One serine, at the start of a helix, sat at the heart of the site on our target, an antibiotic biosynthesis monooxygenase from Spirochaetales. The binder was a nanobody. Nothing here was measured; every structure and every effect on binding was predicted.

The target sequence: MIVRVIRVHVKPEYIEQFETATRANHEGSLSEEGVLRFDVLRNPEGRGEYLLYEVYANHAATETHKQTSHYAVWKETVAEMMARPRESESYEVVAPTGRAAWKVSEA

The starting nanobody: EVQLVESGGGLVQPGRSLTLSCAASGFTISNTAAGWYRQAPGKQRELVAAIAGDLKYYADSVKGRFTISRDNAKNSIYLQMNSLRPEDTALYYCAADGRLSGRYSYYWGQGTQVTVSS

Folding the sequences together gives this model.
Amino acid sequence: MIVRVIRVHVKPEYIEQFETATRANHEGSLSEEGVLRFDVLRNPEGRGEYLLYEVYANHAATETHKQTSHYAVWKETVAEMMARPRESESYEVVAPTGRAAWKVSEA
Amino acid sequence: EVQLVESGGGLVQPGRSLTLSCAASGFTISNTAAGWYRQAPGKQRELVAAIAGDLKYYADSVKGRFTISRDNAKNSIYLQMNSLRPEDTALYYCAADGRLSGRYSYYWGQGTQVTVSS
Repeated sequence: MIVRVIRVHVKPEYIEQFETATRANHEGSLSEEGVLRFDVLRNPEGRGEYLLYEVYANHAATETHKQTSHYAVWKETVAEMMARPRESESYEVVAPTGRAAWKVSEA
Repeated sequence: EVQLVESGGGLVQPGRSLTLSCAASGFTISNTAAGWYRQAPGKQRELVAAIAGDLKYYADSVKGRFTISRDNAKNSIYLQMNSLRPEDTALYYCAADGRLSGRYSYYWGQGTQVTVSS
């Protein structure tokens, strides 16, 4: 499993548009078999500060994600909304170790 | 059941045009992101164009020549391919995000062949 943490800095005038576009990418990302979770988090104290918490089954799944329709549309849409470049870090899992503990299921 | 069915492929001369169609059944395509992919022999599959709501994406290699569109009444997406070149020769696939009974899935069509040759 690969965990990616992306820090996003959004221009204040684009906050609503960013959240709308990113909810769509979240839903699309959960349709990918190799995406275990794709959380979109907002800093309640921050002005346009977000964290994307992405969990992939493996490295190949991370590349597959970047080839999807929902990612391509999102990337194009939000490019002008960025106050500064996104910052990405990758992590390996120490705990929990089971894939089922990370997989999002919705009713 | 969910299906995506492509049509409109064929053999055409360079400089000519084709329209590909992708009909969806089992889900409503207007609520999803959908796109056209292509895979040439010996190459990796690549995203050519995508549509989500009113937003569109095009690969640099097809910008200005290809147009993606959606017809909600027919539950379909289309790819208008103008000024075709031999390097556009590939098997073209339709793909879409889907949500059925609370489950998220990514659906693929079977593909339609486009061959651009003199």

That serine, target Ser69, was surrounded by nanobody Ala33, Gly35, Tyr37, Ala50 and Tyr106. I number sequentially along each chain, without an antibody scheme. Each variant was built on the best design so far, the parent, and all mutations were in the nanobody.

## Positions 99 and 104

We began in CDR3, with arginine 99 to leucine and tyrosine 104 to tryptophan. The arginine had grazed target Glu106; the tyrosine had hydrogen-bonded to it and rested against target Glu27, Leu30 and Ser31. Predicted binding trailed the parent's badly. No reliable pose emerged, so crowding by the larger ring was only a guess.

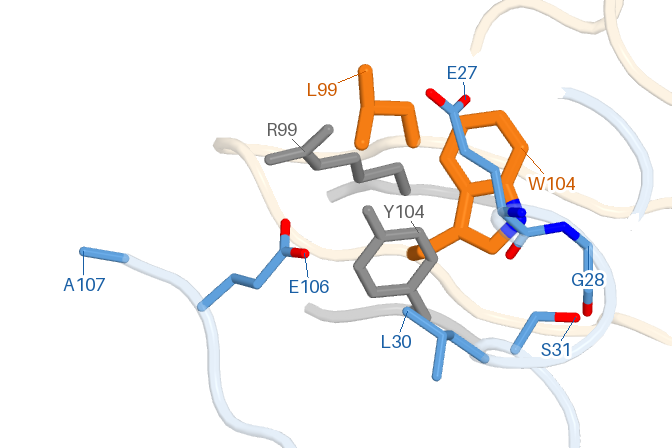
Trp104 and Leu99 on the parent's pose near target Glu27, Leu30 and Glu106, with old side chains gray, new ones orange and target residues blue. Throughout, dashed lines are the polar contacts of just the one model drawn; the discussion ignores those that don't recur across predictions.

## Positions 57 and 97

Next came tyrosine 57 to leucine in CDR2 and aspartate 97 to tryptophan in CDR3. The tyrosine had covered target Ala72 and Val73; the aspartate had touched target Gly28 and hydrogen-bonded to His70. Placed in the parent, the pair shifted predicted binding unfavorably. The variant could not be placed confidently, perhaps because tryptophan was too large for a short acid's spot.

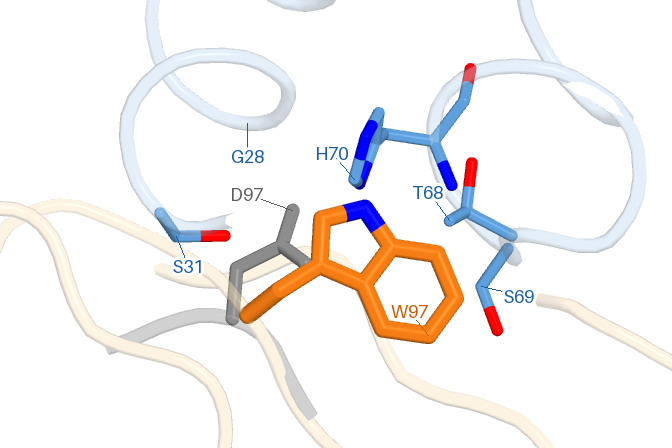
Trp97 overlaid on the parent's pose, near target Gly28 and His70.

## Positions 52 and 104

This variant combined alanine 52 to glutamine, in CDR2 against target Val73, with tyrosine 104 to leucine, against target Glu27, Leu30, Ser31 and Glu106. The computed verdict was favorable, and it became the parent. Gln52 still met Val73, while Leu104 kept Glu27 and Ser31 without the hydrogen bond. That bond was apparently dispensable, though either mutation could have supplied the gain.

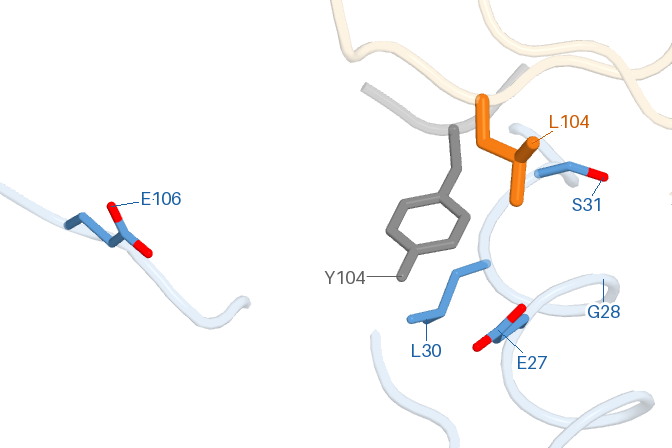
Tyrosine 104 to leucine, beside target Glu27, Leu30 and Ser31.

## Positions 57 and 95

Tyrosine 57 to glutamine replaced the ring over target Ala72 and Val73, and alanine 95 to valine enlarged a CDR3 residue that skimmed target Ser69. Modelled binding fell far behind the parent's. There was no dependable pose; polar glutamine may have covered that hydrophobic patch poorly, or valine may have crowded the serine.

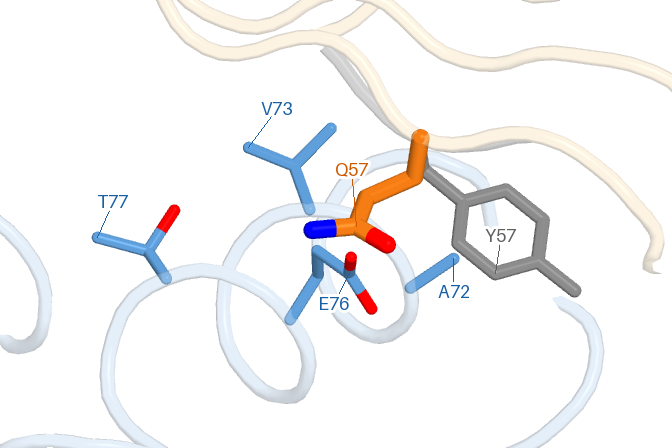
Gln57 laid onto the parent's pose, near target Ala72 and Val73.

## Positions 52 and 106

Then came glutamine 52 to methionine, at target Val73, and tyrosine 106 to phenylalanine. This CDR3 tyrosine had leaned on target Thr68 and His70 and hydrogen-bonded to Ser69's backbone. The mutations moved predicted binding unfavorably. Met52 additionally reached target Ala24, but Phe106 only brushed Ser31, and nanobody Gly35 lost its bond to Ser69. The extra packing probably could not repay those central losses.

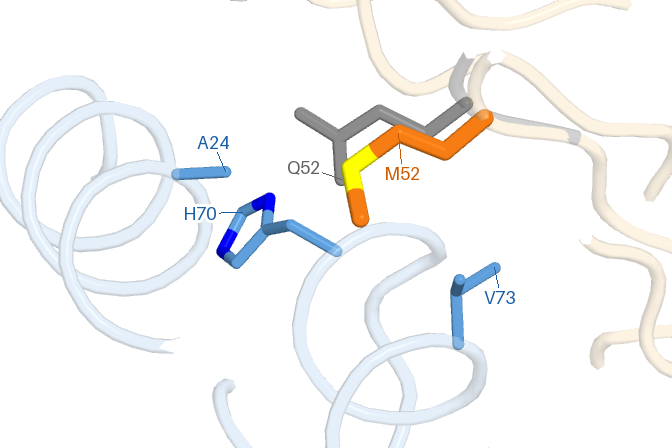
Glutamine 52 to methionine, with target Ala24, His70 and Val73.

## Positions 50 and 104

Alanine 50 to histidine changed a CDR2 contact with target Ser69, and leucine 104 to histidine one with target Glu27 and Ser31. The predicted verdict was strongly unfavorable. No trustworthy pose resulted; a ring plausibly did not fit where a methyl group had met the serine.

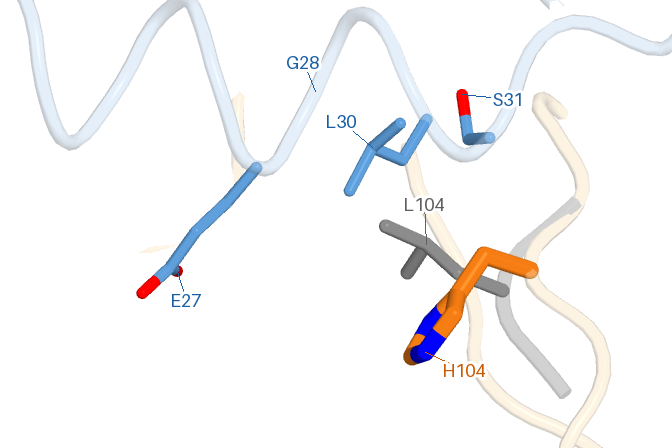
His104 on the parent's pose, near target Glu27 and Ser31.

## Leucines at 57 and 106

Tyrosine 57 to leucine and tyrosine 106 to leucine took one ring off target Ala72 and Val73 and another off target Thr68 and His70. Computed binding trailed the parent's. Leu57 kept both partners and added target Glu76, while Leu106 met Ser31 instead, with no bond to Ser69. Neighboring nanobody residues also lost contacts, suggesting a looser fit.

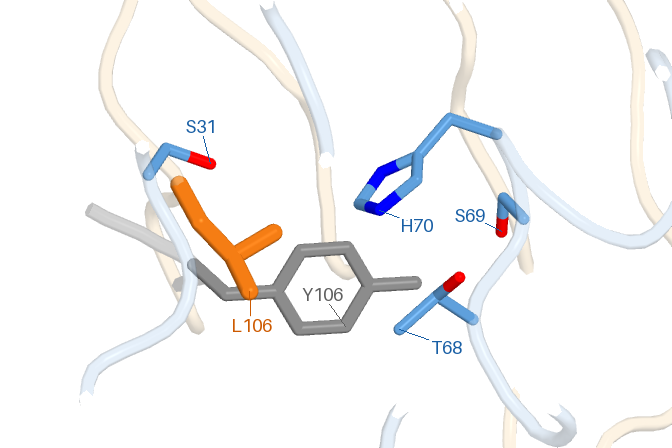
Tyrosine 106 to leucine, among target Ser31, Thr68, Ser69 and His70.

## Positions 97 and 106

Aspartate 97 to tyrosine came with tyrosine 106 to glycine. The aspartate had hydrogen-bonded to target Ser31 and His70, the tyrosine to Ser69. Together they shifted expected binding unfavorably. Tyr97 still bonded to His70, but Gly106 hardly reached the target, and nanobody Gly35 and Tyr37 each lost a bond to Ser69. Relocating the ring seemingly disturbed the hold on the serine.

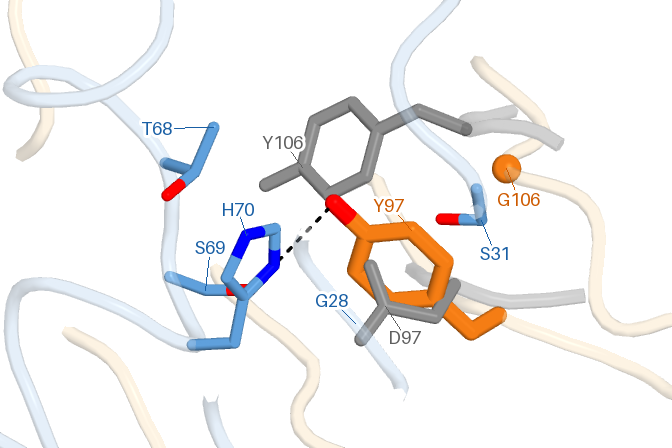
New Tyr97 and Gly106, with target Ser31, Ser69 and His70.

## Positions 57 and 106 again

Next were tyrosine 57 to valine, over target Ala72 and Val73, and tyrosine 106 to alanine, over target Thr68 through His70. The modelled verdict was unfavorable. Val57 held its patch and added target Glu76, but Ala106 merely grazed Ser31, and nanobody Asp97 lost its bond there. Alanine was probably too short.

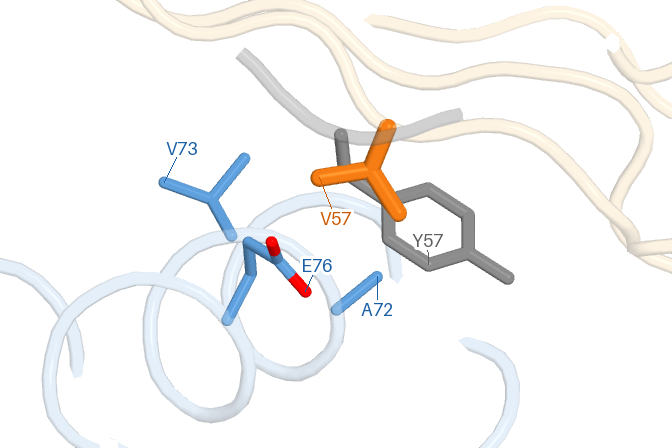
Tyrosine 57 to valine, facing target Ala72, Val73 and Glu76.

## Positions 34 and 106

Alanine 34 to tyrosine changed a CDR1 residue that scarcely met target Ser69, while tyrosine 106 to phenylalanine again altered the ring on target Thr68 and His70. Predicted binding surpassed the parent's, and both mutations were carried forward. Phe106 settled against target Ser31 and Glu32, and nanobody Leu47, Arg99 and Leu104 gained packing with target Ser69, Glu27 and Leu30, respectively. Tyr34 itself made little contact. Since phenylalanine had lost ground alongside Met52, its value likely depended on context.

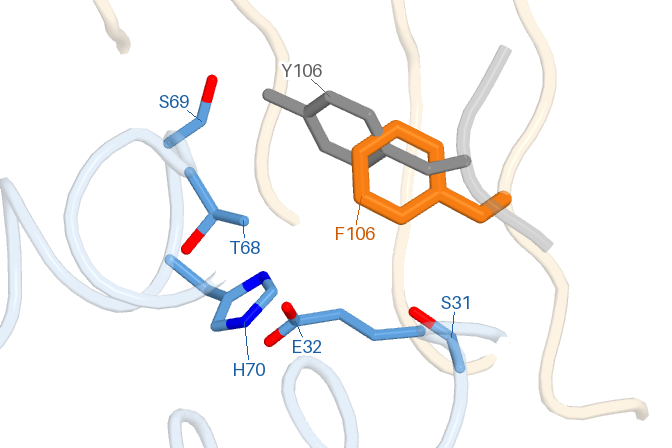
Tyrosine 106 to phenylalanine, among target Ser31, Glu32, Thr68 and His70.

## Positions 34 and 104

Tyrosine 34 to alanine and leucine 104 to tyrosine restored two starting residues. Tyr34 had skimmed target Ser69; Leu104 had touched target Glu27, Leu30 and Glu106. The reversions shifted computed binding unfavorably. Tyr104 still met Glu27 and Leu30, but nanobody Arg99 lost its salt bridge to Glu27, and Leu47 left target Ser69. The larger ring may have displaced the arginine, though position 34 could also have mattered.

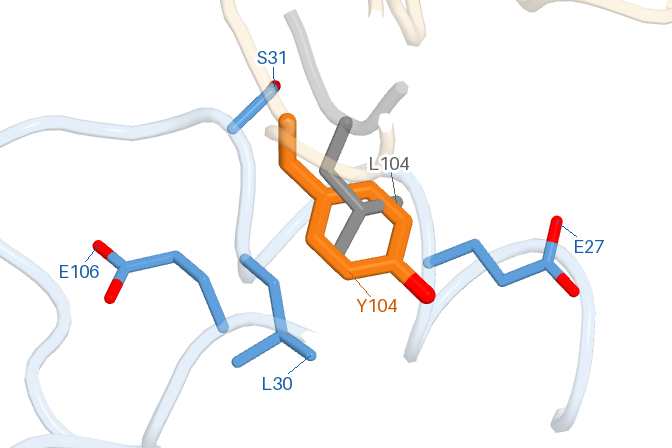
Leucine 104 to tyrosine, beside target Glu27, Leu30, Ser31 and Glu106.

## Positions 52 and 106 again

Glutamine 52 to alanine, at target Val73, was paired with phenylalanine 106 to methionine, at target Ser31 and Glu32. The predicted verdict was unfavorable. Ala52 kept Val73, but Met106 kept only Ser31, and nanobody Arg99 and Leu104 each lost packing. A flexible chain perhaps braced CDR3 less well than a ring.

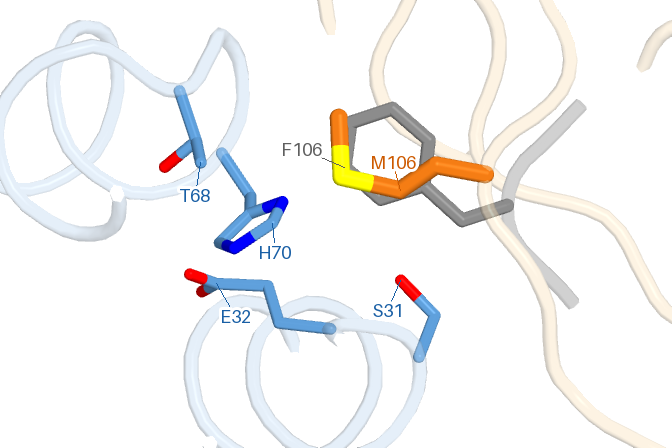
Phenylalanine 106 to methionine, near target Ser31 and Glu32.

## Positions 30 and 56

Serine 30 to glycine altered a CDR1 residue with no consistent target contact, and lysine 56 to threonine a CDR2 residue that grazed target Glu76. Modelled binding exceeded the parent's, making this the new parent. The contacts were essentially unchanged and did not explain the gain.

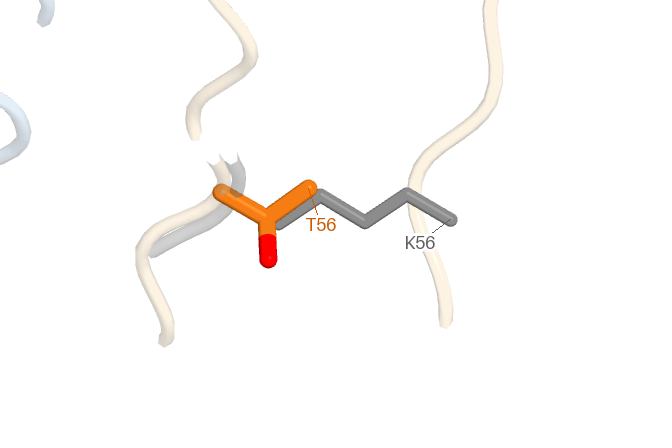
Lysine 56 to threonine, with no target residue close enough to draw.

## Positions 33 and 35

In CDR1 came alanine 33 to threonine and glycine 35 to histidine. The alanine had nestled against target Ser69 and His70, and the glycine's backbone had hydrogen-bonded to Ser69. The pair shifted predicted binding sharply for the worse. No convincing pose remained, probably because there was little room around the serine.

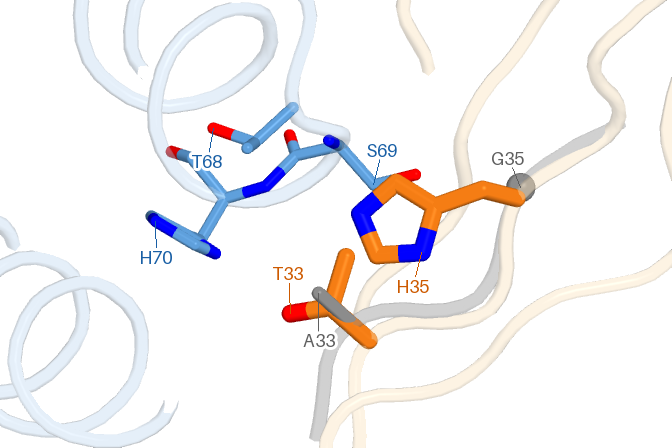
Thr33 and His35 on the parent's pose, near target Thr68, Ser69 and His70.

## Positions 97 and 106 again

Aspartate 97 to glutamate lengthened the acid bonded to target His70, and phenylalanine 106 to tyrosine added a hydroxyl to the ring on target Ser31, Glu32 and Thr68. The computed verdict was unfavorable. Glu97 kept its bond, while Tyr106 traded that packing for a hydrogen bond to target Ser69, and nanobody Leu47 and Leu104 lost contacts. In this parent, packing may have been worth more.

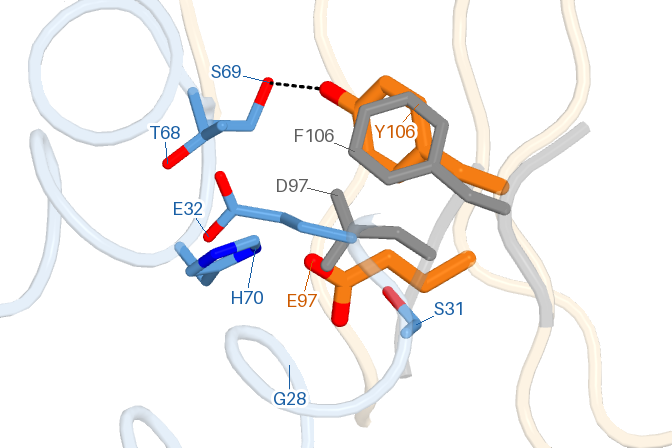
New Glu97 and Tyr106, with target Ser31, Glu32, Ser69 and His70.

## Positions 56 and 57

Threonine 56 to histidine accompanied tyrosine 57 to leucine. The threonine had brushed target Glu76, and the tyrosine had lain against it and Ala72. Expected binding fell far short of the parent's. His56 made no lasting contact, Leu57 kept both partners, and nanobody Leu47 and Leu55 lost packing with target Gln67 and Thr77, respectively. These modest changes hardly explained so large a drop.

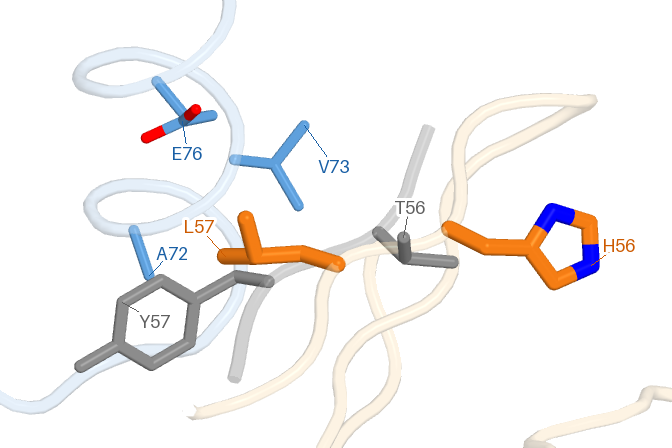
New His56 and Leu57, near target Ala72, Val73 and Glu76.

## Positions 35 and 98

Glycine 35 to alanine and glycine 98 to alanine each added a methyl group. The first glycine had bonded to target Ser69; the second, in CDR3, had skimmed target Glu27, Gly28 and Ser31. In the parent, they shifted modelled binding very unfavorably. No reliable pose was found; either spot may have needed glycine's small size or backbone freedom.

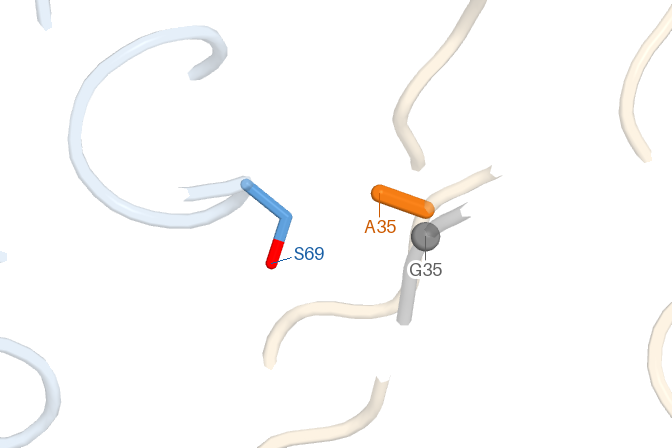
Glycine 35 to alanine, beside target Ser69.

## What the predictions favored

The best design carried serine 30 to glycine, alanine 34 to tyrosine, alanine 52 to glutamine, lysine 56 to threonine, tyrosine 104 to leucine and tyrosine 106 to phenylalanine. Its predicted binding was far better than the starting nanobody's, with moderate confidence in the interface.

Its sequence: EVQLVESGGGLVQPGRSLTLSCAASGFTIGNTAYGWYRQAPGKQRELVAAIQGDLTYYADSVKGRFTISRDNAKNSIYLQMNSLRPEDTALYYCAADGRLSGRLSFYWGQGTQVTVSS

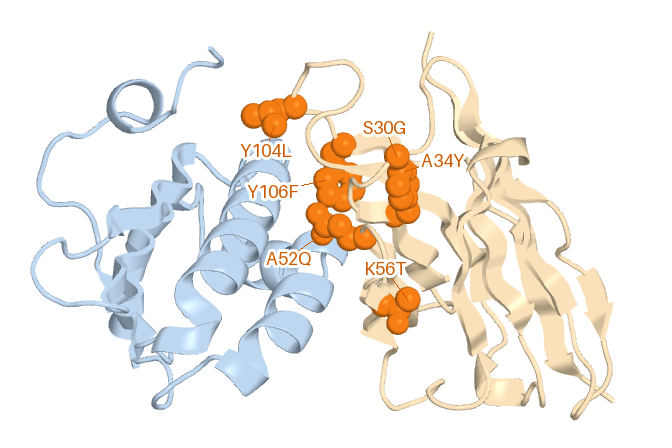
The final complex, target pale blue and nanobody pale orange, with side chains that differ from the start as orange spheres.

So what did this target want? Mutations always came in pairs, so the lesson for any single position was an inference. The predictions favored enclosing target Ser69 with small nanobody residues, Ala33, Gly35 and Ala50, supported by hydrogen bonds from framework Tyr37 and packing from Leu47. They favored a short acid, Asp97, at target His70, and Gln52, Leu55 and aromatic Tyr57 along the target helix from Ala72 to Thr77.

In CDR3, they favored Arg99 paired with target Glu27, leucine rather than a ring at 104, and a ring at 106, phenylalanine in the final context. They argued against adding bulk around the serine, enlarging Asp97, or removing the rings at 57 and 106.